The target is a protease stability complex PrcB-like protein from Thermoactinomycetaceae, possibly just one domain of it: MEGDHKGERFLYRVLSVKEQKKLPKSLKTWLESIRAERGVHQYRHRGVLYLVIAAGMKPNPGHSLELTRVKKEGGTVELSIREKVPGAGRMHPQVISYPCLVIRVKGAVPRVVHAGTGKAFAKGGGSA

The starting design is a 93-residue minibinder: SLYYYYYYRTQIPEPLLRSLPPGSEEYRATLLKWLYYYFKWYLALQDEIARRAQRRLLAADGEEAEEEEEESDEEEEEAEFQEFARQYYAAQA

Structure prediction before any mutation:
Amino acid sequence: MEGDHKGERFLYRVLSVKEQKKLPKSLKTWLESIRAERGVHQYRHRGVLYLVIAAGMKPNPGHSLELTRVKKEGGTVELSIREKVPGAGRMHPQVISYPCLVIRVKGAVPRVVHAGTGKAFAKGGGSA
Amino acid sequence: SLYYYYYYRTQIPEPLLRSLPPGSEEYRATLLKWLYYYFKWYLALQDEIARRAQRRLLAADGEEAEEEEEESDEEEEEAEFQEFARQYYAAQA
């Protein structure tokens, strides 16, 4: 049965809000514990890897993340992330938010960078 | 898409909130409508962000995702708003 193996052609799944609600309790508890900390976090549950790209704590829900580019070269994967700030003309509730992307990974662990600069997103700093 | 629908539904009460006296009954009713549609918009936005990210991941593998459209059901929306309002007032007691 060689040759008709589909392989690992779909290796990354970005989880919707509904899919995140269906995650195991241990993973949801972990997600709550790390989402305020800016960076790239990994959690392995029963052999499945979850990657969380967290912008950290934000003062309102008008902040978001956008995946702007995916680059695949030589078995490596790079994800470019842009942080978006709220538009100046919109009203926002004064509710703290934790923008993140949750990705189930079945292949190479991607490198995550800031769009535009190309610097590592996971360097733990985040800007001020 | 529901993202744009809720975006526009949020915009109707926003200018009224800027002009109404805080604490008035009309202000409170308008605030509830704004909060309801803002959070509906926020949830739809989170799904749209995830969907766009997934689309880019699939495109990198030469795949295209099928897109589904969702529409609001006015009767369901009204019932959901009334439950939201009930919970909001219960939390203030």

The site spans two surfaces of the target. One is a set of strands carrying Tyr12, Val14, Leu67 and Val70, met by the far end of the binder's second helix. The other is made of loops bearing Pro61 and Arg90 through Pro93, met by the first helix and the aromatic start of the second. None of these binders was made or assayed, so all structures and outcomes are predictions. Each mutant is built on the baseline, the best design so far, and edits always refer to the binder.

The first mutant combines L17F and Q46R. Leu17 rests on target Met91, while Gln46 only grazes target Val17. It ranks far worse, with no reliable placement on the target. Either larger side chain might crowd the interface, but the two cannot be separated.

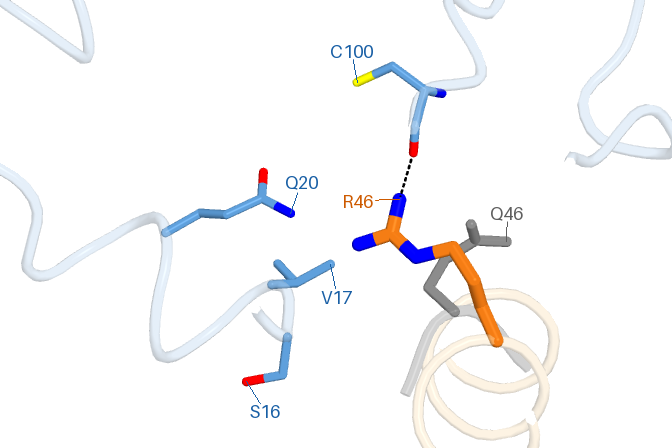
Q46R near target Ser16, Val17 and Gln20, with the old side chain gray, the new one orange and the target blue. In every panel, a dashed line is a polar contact in that particular model; some don't hold up in repeat predictions, and the text doesn't count them.

Next come Y38W, A53K, Q54W and R56S. Tyr38 lies against target Pro61, His92 and Pro93 and hydrogen-bonds to the histidine. Ala53 touches target Val14 and Leu67, while Gln54 and Arg56 hydrogen-bond to the strand backbones. Predicted binding is much weaker, and no convincing pose emerges. Disturbing both surfaces at once is probably too much.

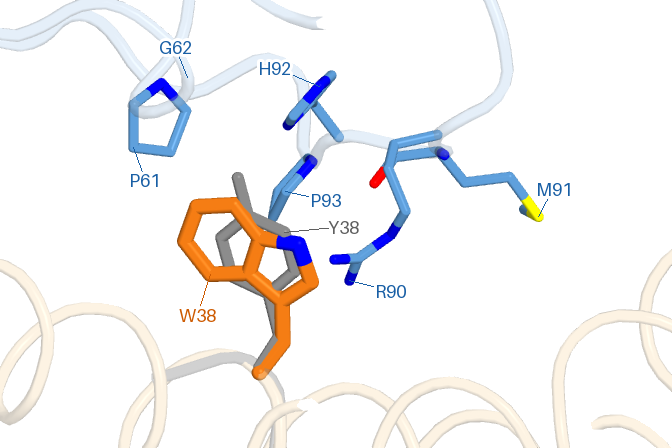
Y38W overlaid on the baseline pose, by target Pro61, His92 and Pro93.

Q54I and A60Y replace the glutamine that bonds to the backbone of target Tyr12 and Val14, and an alanine touching target Val70. This pair ranks far worse. Tyr60 reaches target Val70 and Lys72, but Ile54 scarcely meets Val14. Isoleucine has no amide to offer the strand, a likely cost.

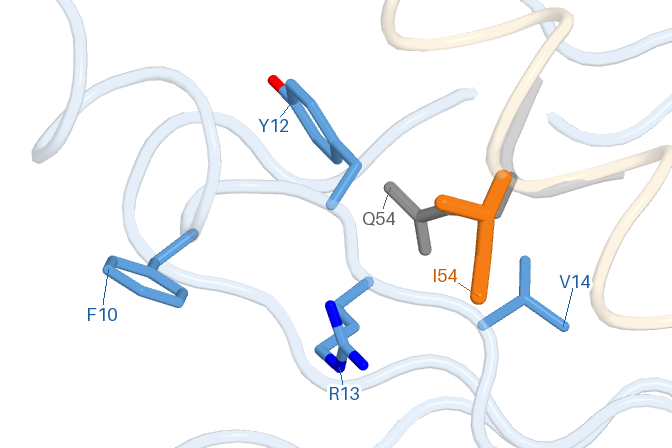
Q54I beside target Tyr12, Arg13 and Val14.

Another mutant carries E14L, Y42T, I49V and A53L. Glu14 forms a salt bridge with target Arg90, Tyr42 covers target Pro61, Ile49 brushes the strands, and Ala53 sits on Val14 and Leu67. It ranks worse, and the binder shifts. Leu53 now lies along target Leu67 to Arg69, Val49 meets Glu66, and Thr42 meets Gly62. The first helix loses its hold on the Arg90 loop, plausibly in part because the salt bridge is gone.

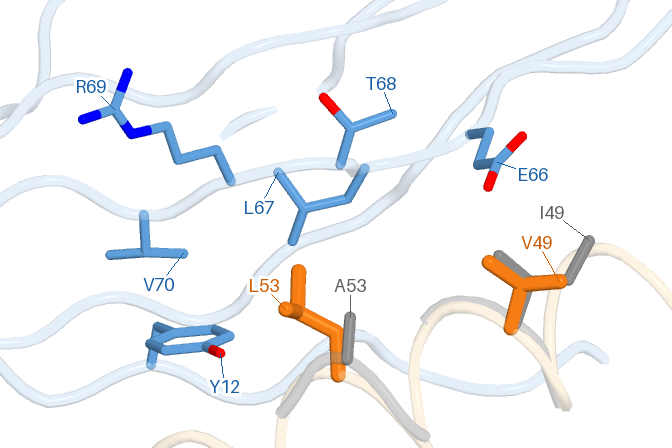
A53L and I49V near target Glu66 to Val70, with the old binder overlaid on the new pose.

With T10E, D47E, A53F and Q54I, the edits fall on a threonine skimming target Arg90, an aspartate bonded to the backbone of target Val17, and the Ala53 and Gln54 pair on the strands. Predicted binding is far weaker. The binder docks differently, with Glu10 at target Ser16 and Val17 and the other new residues making no lasting contact. A ring may simply not fit where the alanine's methyl sat.

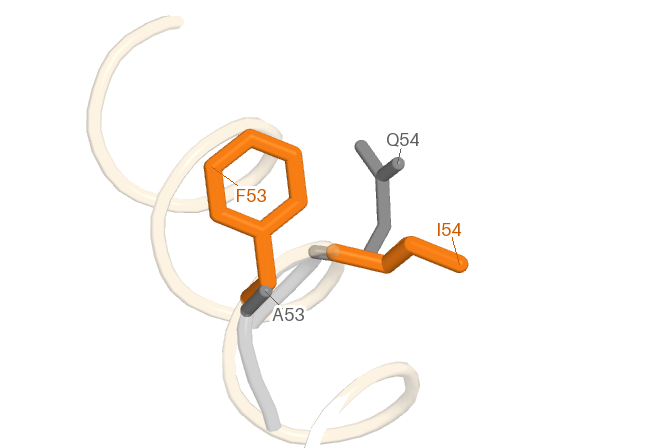
Q54I and A53F, with the old binder overlaid on the new pose and no target residue in drawing range.

F39L and A53V keep both positions hydrophobic. Phe39 leans on target Pro93, and Ala53 on Val14 and Leu67. The mutant ranks far worse and cannot be placed with confidence. Valine is branched and less comfortable in a helix, so even this small addition could matter, though the lost ring may contribute too.

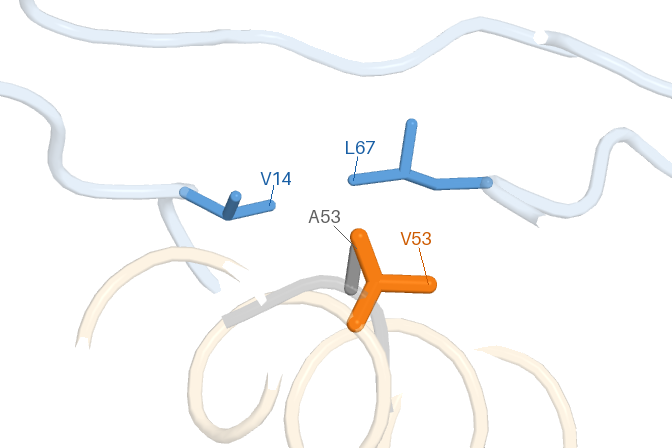
A53V overlaid on the baseline pose, facing target Val14 and Leu67.

E48R and R56L change a glutamate with no regular partner and the arginine that lies on target Leu67 and Thr68 and bonds to their backbone. The result ranks better. Leu56 keeps the packing without the hydrogen bonds, and Arg48 stays off the target. Binder Leu35, Ile49 and Ala60 gain contacts with target Pro93, Glu66 and Lys72, respectively. A compact nonpolar side chain may let the helix settle more closely, although Arg48 could help indirectly. Both edits enter the baseline.

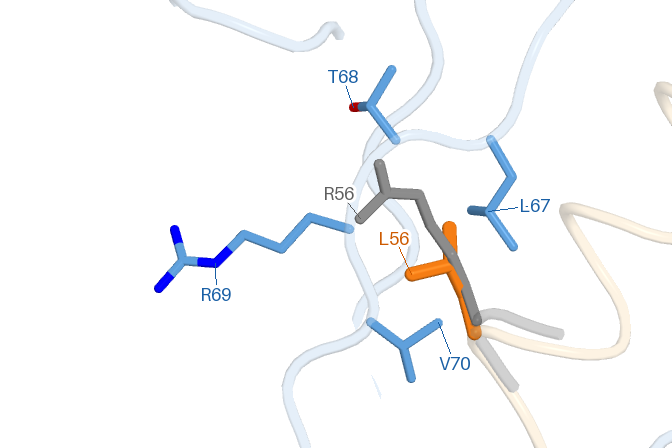
R56L against target Leu67, Thr68, Arg69 and Val70.

On that background come E14R, Y38F, I49L and A53E. The old residues supply the Arg90 salt bridge, the His92 hydrogen bond, packing on Glu66, and the contact with Val14 and Leu67. Predicted binding is much weaker, with no dependable pose. Arg14 would face a like charge, Phe38 lacks the hydroxyl, and Glu53 would press a charge onto a greasy surface; any could be responsible.

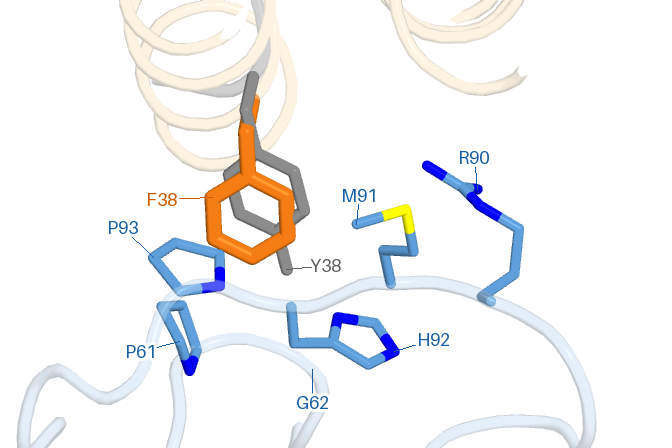
Y38F overlaid on the baseline pose, near target Pro61, His92 and Pro93.

Y38R, Y42I, Q54N and E68D alter both tyrosines on target Pro61, the strand-binding glutamine, and a loop glutamate paired with target Lys6. This mutant ranks worse. Arg38 still bonds to His92 but sits near the target's positive Arg90, and Ile42 keeps Pro61. The shorter Asn54 holds Val14 but not Tyr12, and Asp68 loses the lysine. Several modest losses probably add up.

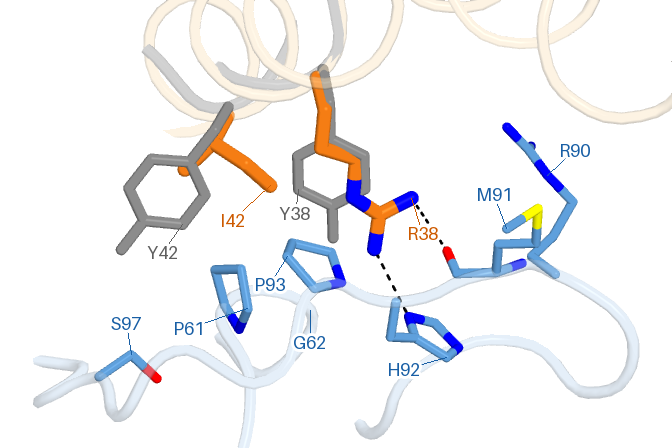
Y38R and Y42I among target Pro61, Arg90, His92 and Pro93.

Q11E and L57F pair a glutamine lacking any stable contact with a leucine nestled among target Tyr12, Leu67 and Val70. The design ranks far worse. The pose shifts, leaving Phe57 against target Tyr12 and Lys72, and binder Leu58 comes off target Phe10. Glu11 finds no partner, and the contacts do not reveal which edit drives the movement.

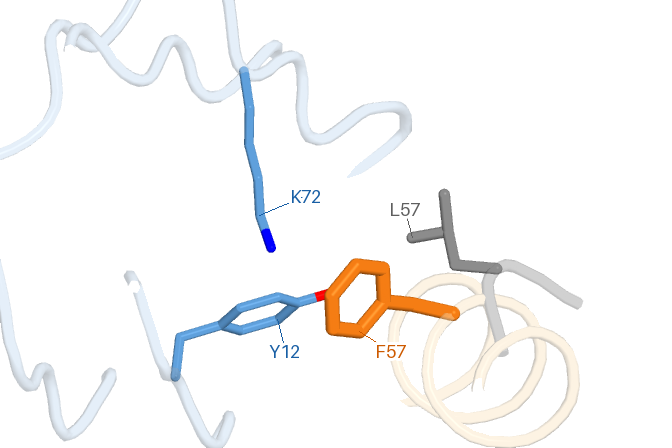
L57F by target Tyr12 and Lys72, with the old binder overlaid on the new pose.

The next set is W34N, F39W, L56M and L57E. Trp34 covers target Met91 to Pro93, Phe39 touches Pro93, and the two leucines lie on the strands. Predicted binding is far weaker, and the docking is uncertain. Removing a large ring from one surface while putting a carboxylate into the other likely undermines both.

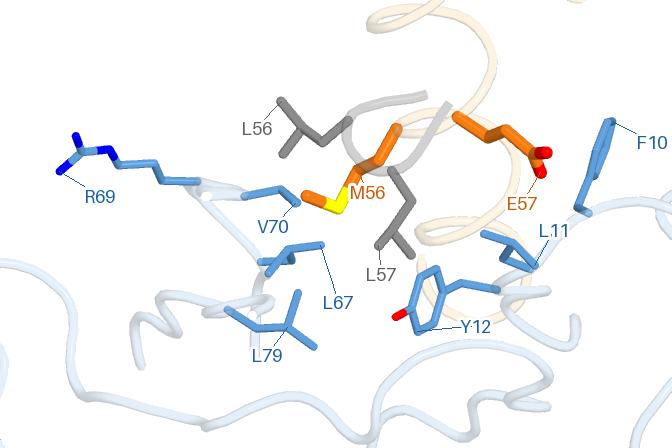
L57E and L56M overlaid on the baseline pose, near target Tyr12, Leu67 and Val70.

L57F returns, now with A91R, again replacing the leucine among target Tyr12, Leu67 and Val70, plus a third-helix alanine with no regular contact. The ranking is essentially unchanged, and the baseline stays. Phe57 keeps the leucine's partners and extends to target Val14, Leu79 and Ile103, while Gln54 loses its packing on Val14 and Arg91 remains unengaged. The ring can evidently fit, so its size alone is unlikely to explain the earlier shift.

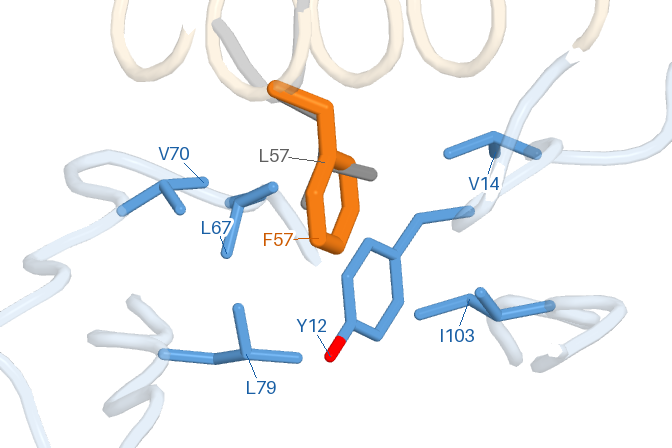
L57F among target Tyr12, Val14, Leu67, Val70, Leu79 and Ile103.

F39Y and L56R add a hydroxyl to the ring on target Pro93 and restore arginine in place of the leucine on Leu67 and Thr68. Predicted binding is weaker. Arg56 regains its backbone hydrogen bonds, but Tyr39 leaves the target and Ile49 slips off Glu66. This fits a preference for leucine at 56, though Tyr39 may share the blame.

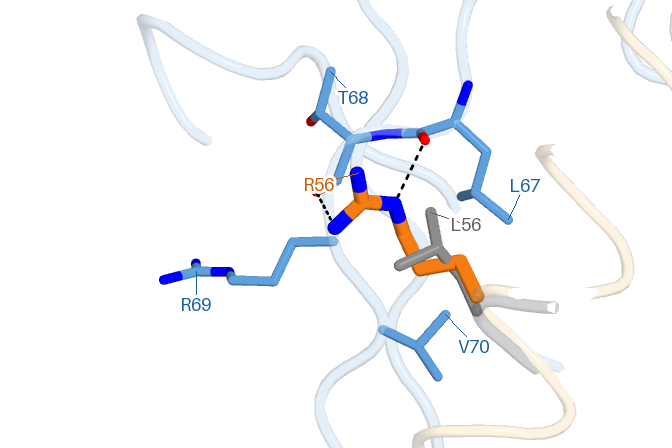
L56R alongside target Leu67 to Val70.

L35K, F39Y, L43K and L56F change the two residues on target Pro93, a leucine just brushing target Val17, and the leucine on Leu67 and Thr68. The mutant ranks far worse, without a trustworthy pose. Lysines in place of leucines could spoil the interface or the binder's own packing.

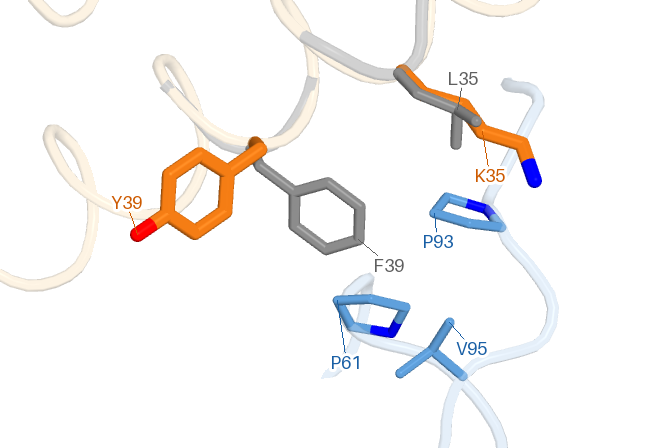
L35K and F39Y overlaid on the baseline pose, near target Pro61, Pro93 and Val95.

Y42I, Q54M, L56V and A60G replace residues that contact target Pro61, the Tyr12 strand, Leu67 and Val70, respectively. Predicted binding is much weaker. The binder moves, and none of the new residues stays in touch with the target. Methionine cannot reproduce the glutamine's bonds, and valine and glycine may also weaken the helix.

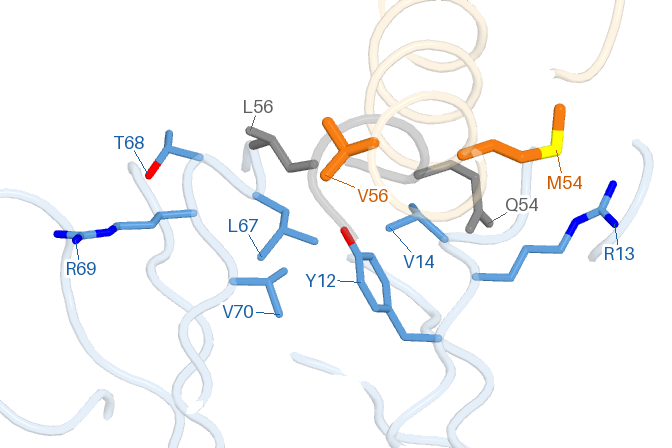
Q54M and L56V near target Tyr12 to Val14 and Leu67 to Val70.

D47Y, L57F, S72P and A91R involve an aspartate that now merely grazes target Ser16, the leucine among Tyr12, Leu67 and Val70, and a loop serine and an alanine that both lack stable contacts. This mutant ranks far better, and all four edits are kept. Phe57 again reaches target Leu79 and Ile103, and Arg91 now hydrogen-bonds to the backbone of target Pro59 and Gln94. Binder Tyr38 and Glu70 gain bonds to target Gly62 and Ser16, while Leu35 and Phe39 leave Pro93. Since L57F with A91R was neutral, the difference lies in adding Tyr47 and Pro72, neither of which steadily touches the target. They may help position the loop and third helix, but the contacts cannot establish that.

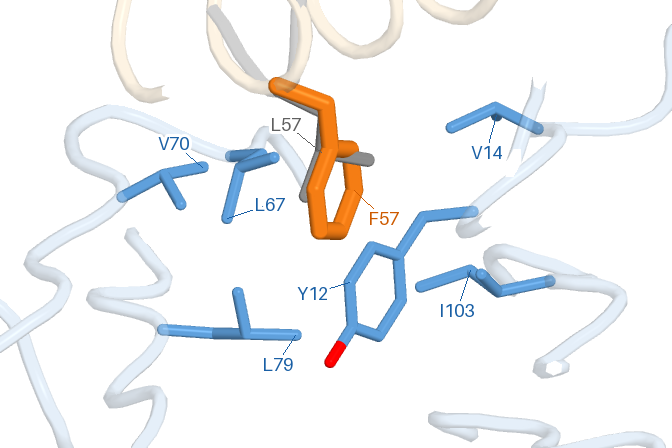
L57F with target Tyr12, Val14, Leu67, Val70, Leu79 and Ile103 around it.

That is the best design of the run, carrying D47Y, E48R, R56L, L57F, S72P and A91R. It ranks far better than the start, with a confidently predicted interface: SLYYYYYYRTQIPEPLLRSLPPGSEEYRATLLKWLYYYFKWYLALQYRIARRAQRLFLAADGEEAEEEEEEPDEEEEEAEFQEFARQYYARQA

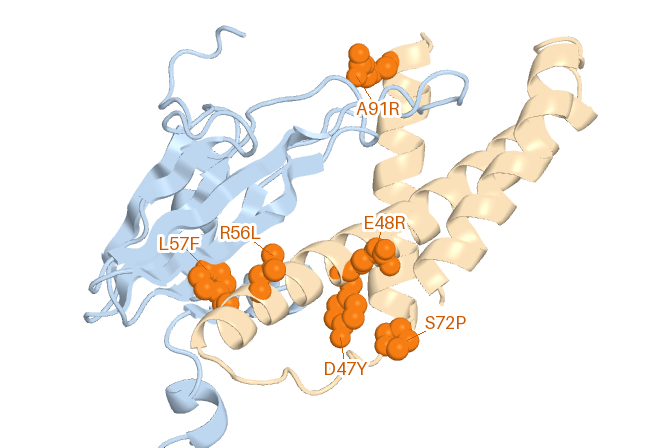
The whole final complex, with the target pale blue, the binder pale orange and the changed side chains as orange spheres.

On the target's strands, the predictions favor a close nonpolar fit: a small Ala53 over Val14 and Leu67, Leu56 on Leu67 and Thr68, and Phe57 reaching toward Leu79 and Ile103, though that ring paid off only in combination. Beside them, Gln54 offers an amide to the backbone of Tyr12 and Val14. On the loops, they favor aromatic Trp34, Tyr38 and Tyr42 over target Pro61 and Met91 to Pro93, joined by Phe84 and Tyr88, with Arg91 bonding to backbone. Acidic residues complete the rim, with binder Glu14 at target Arg90, Asp61 at Lys72, Glu68 at Arg13, and Glu76 and Glu80 at Lys21.

The predictions argue against enlarging Ala53, replacing Gln54 or Tyr38, burying charge in the hydrophobic patch, and placing positive charge beside target Arg90. Because every mutant carried several edits, these are recurring patterns rather than isolated effects.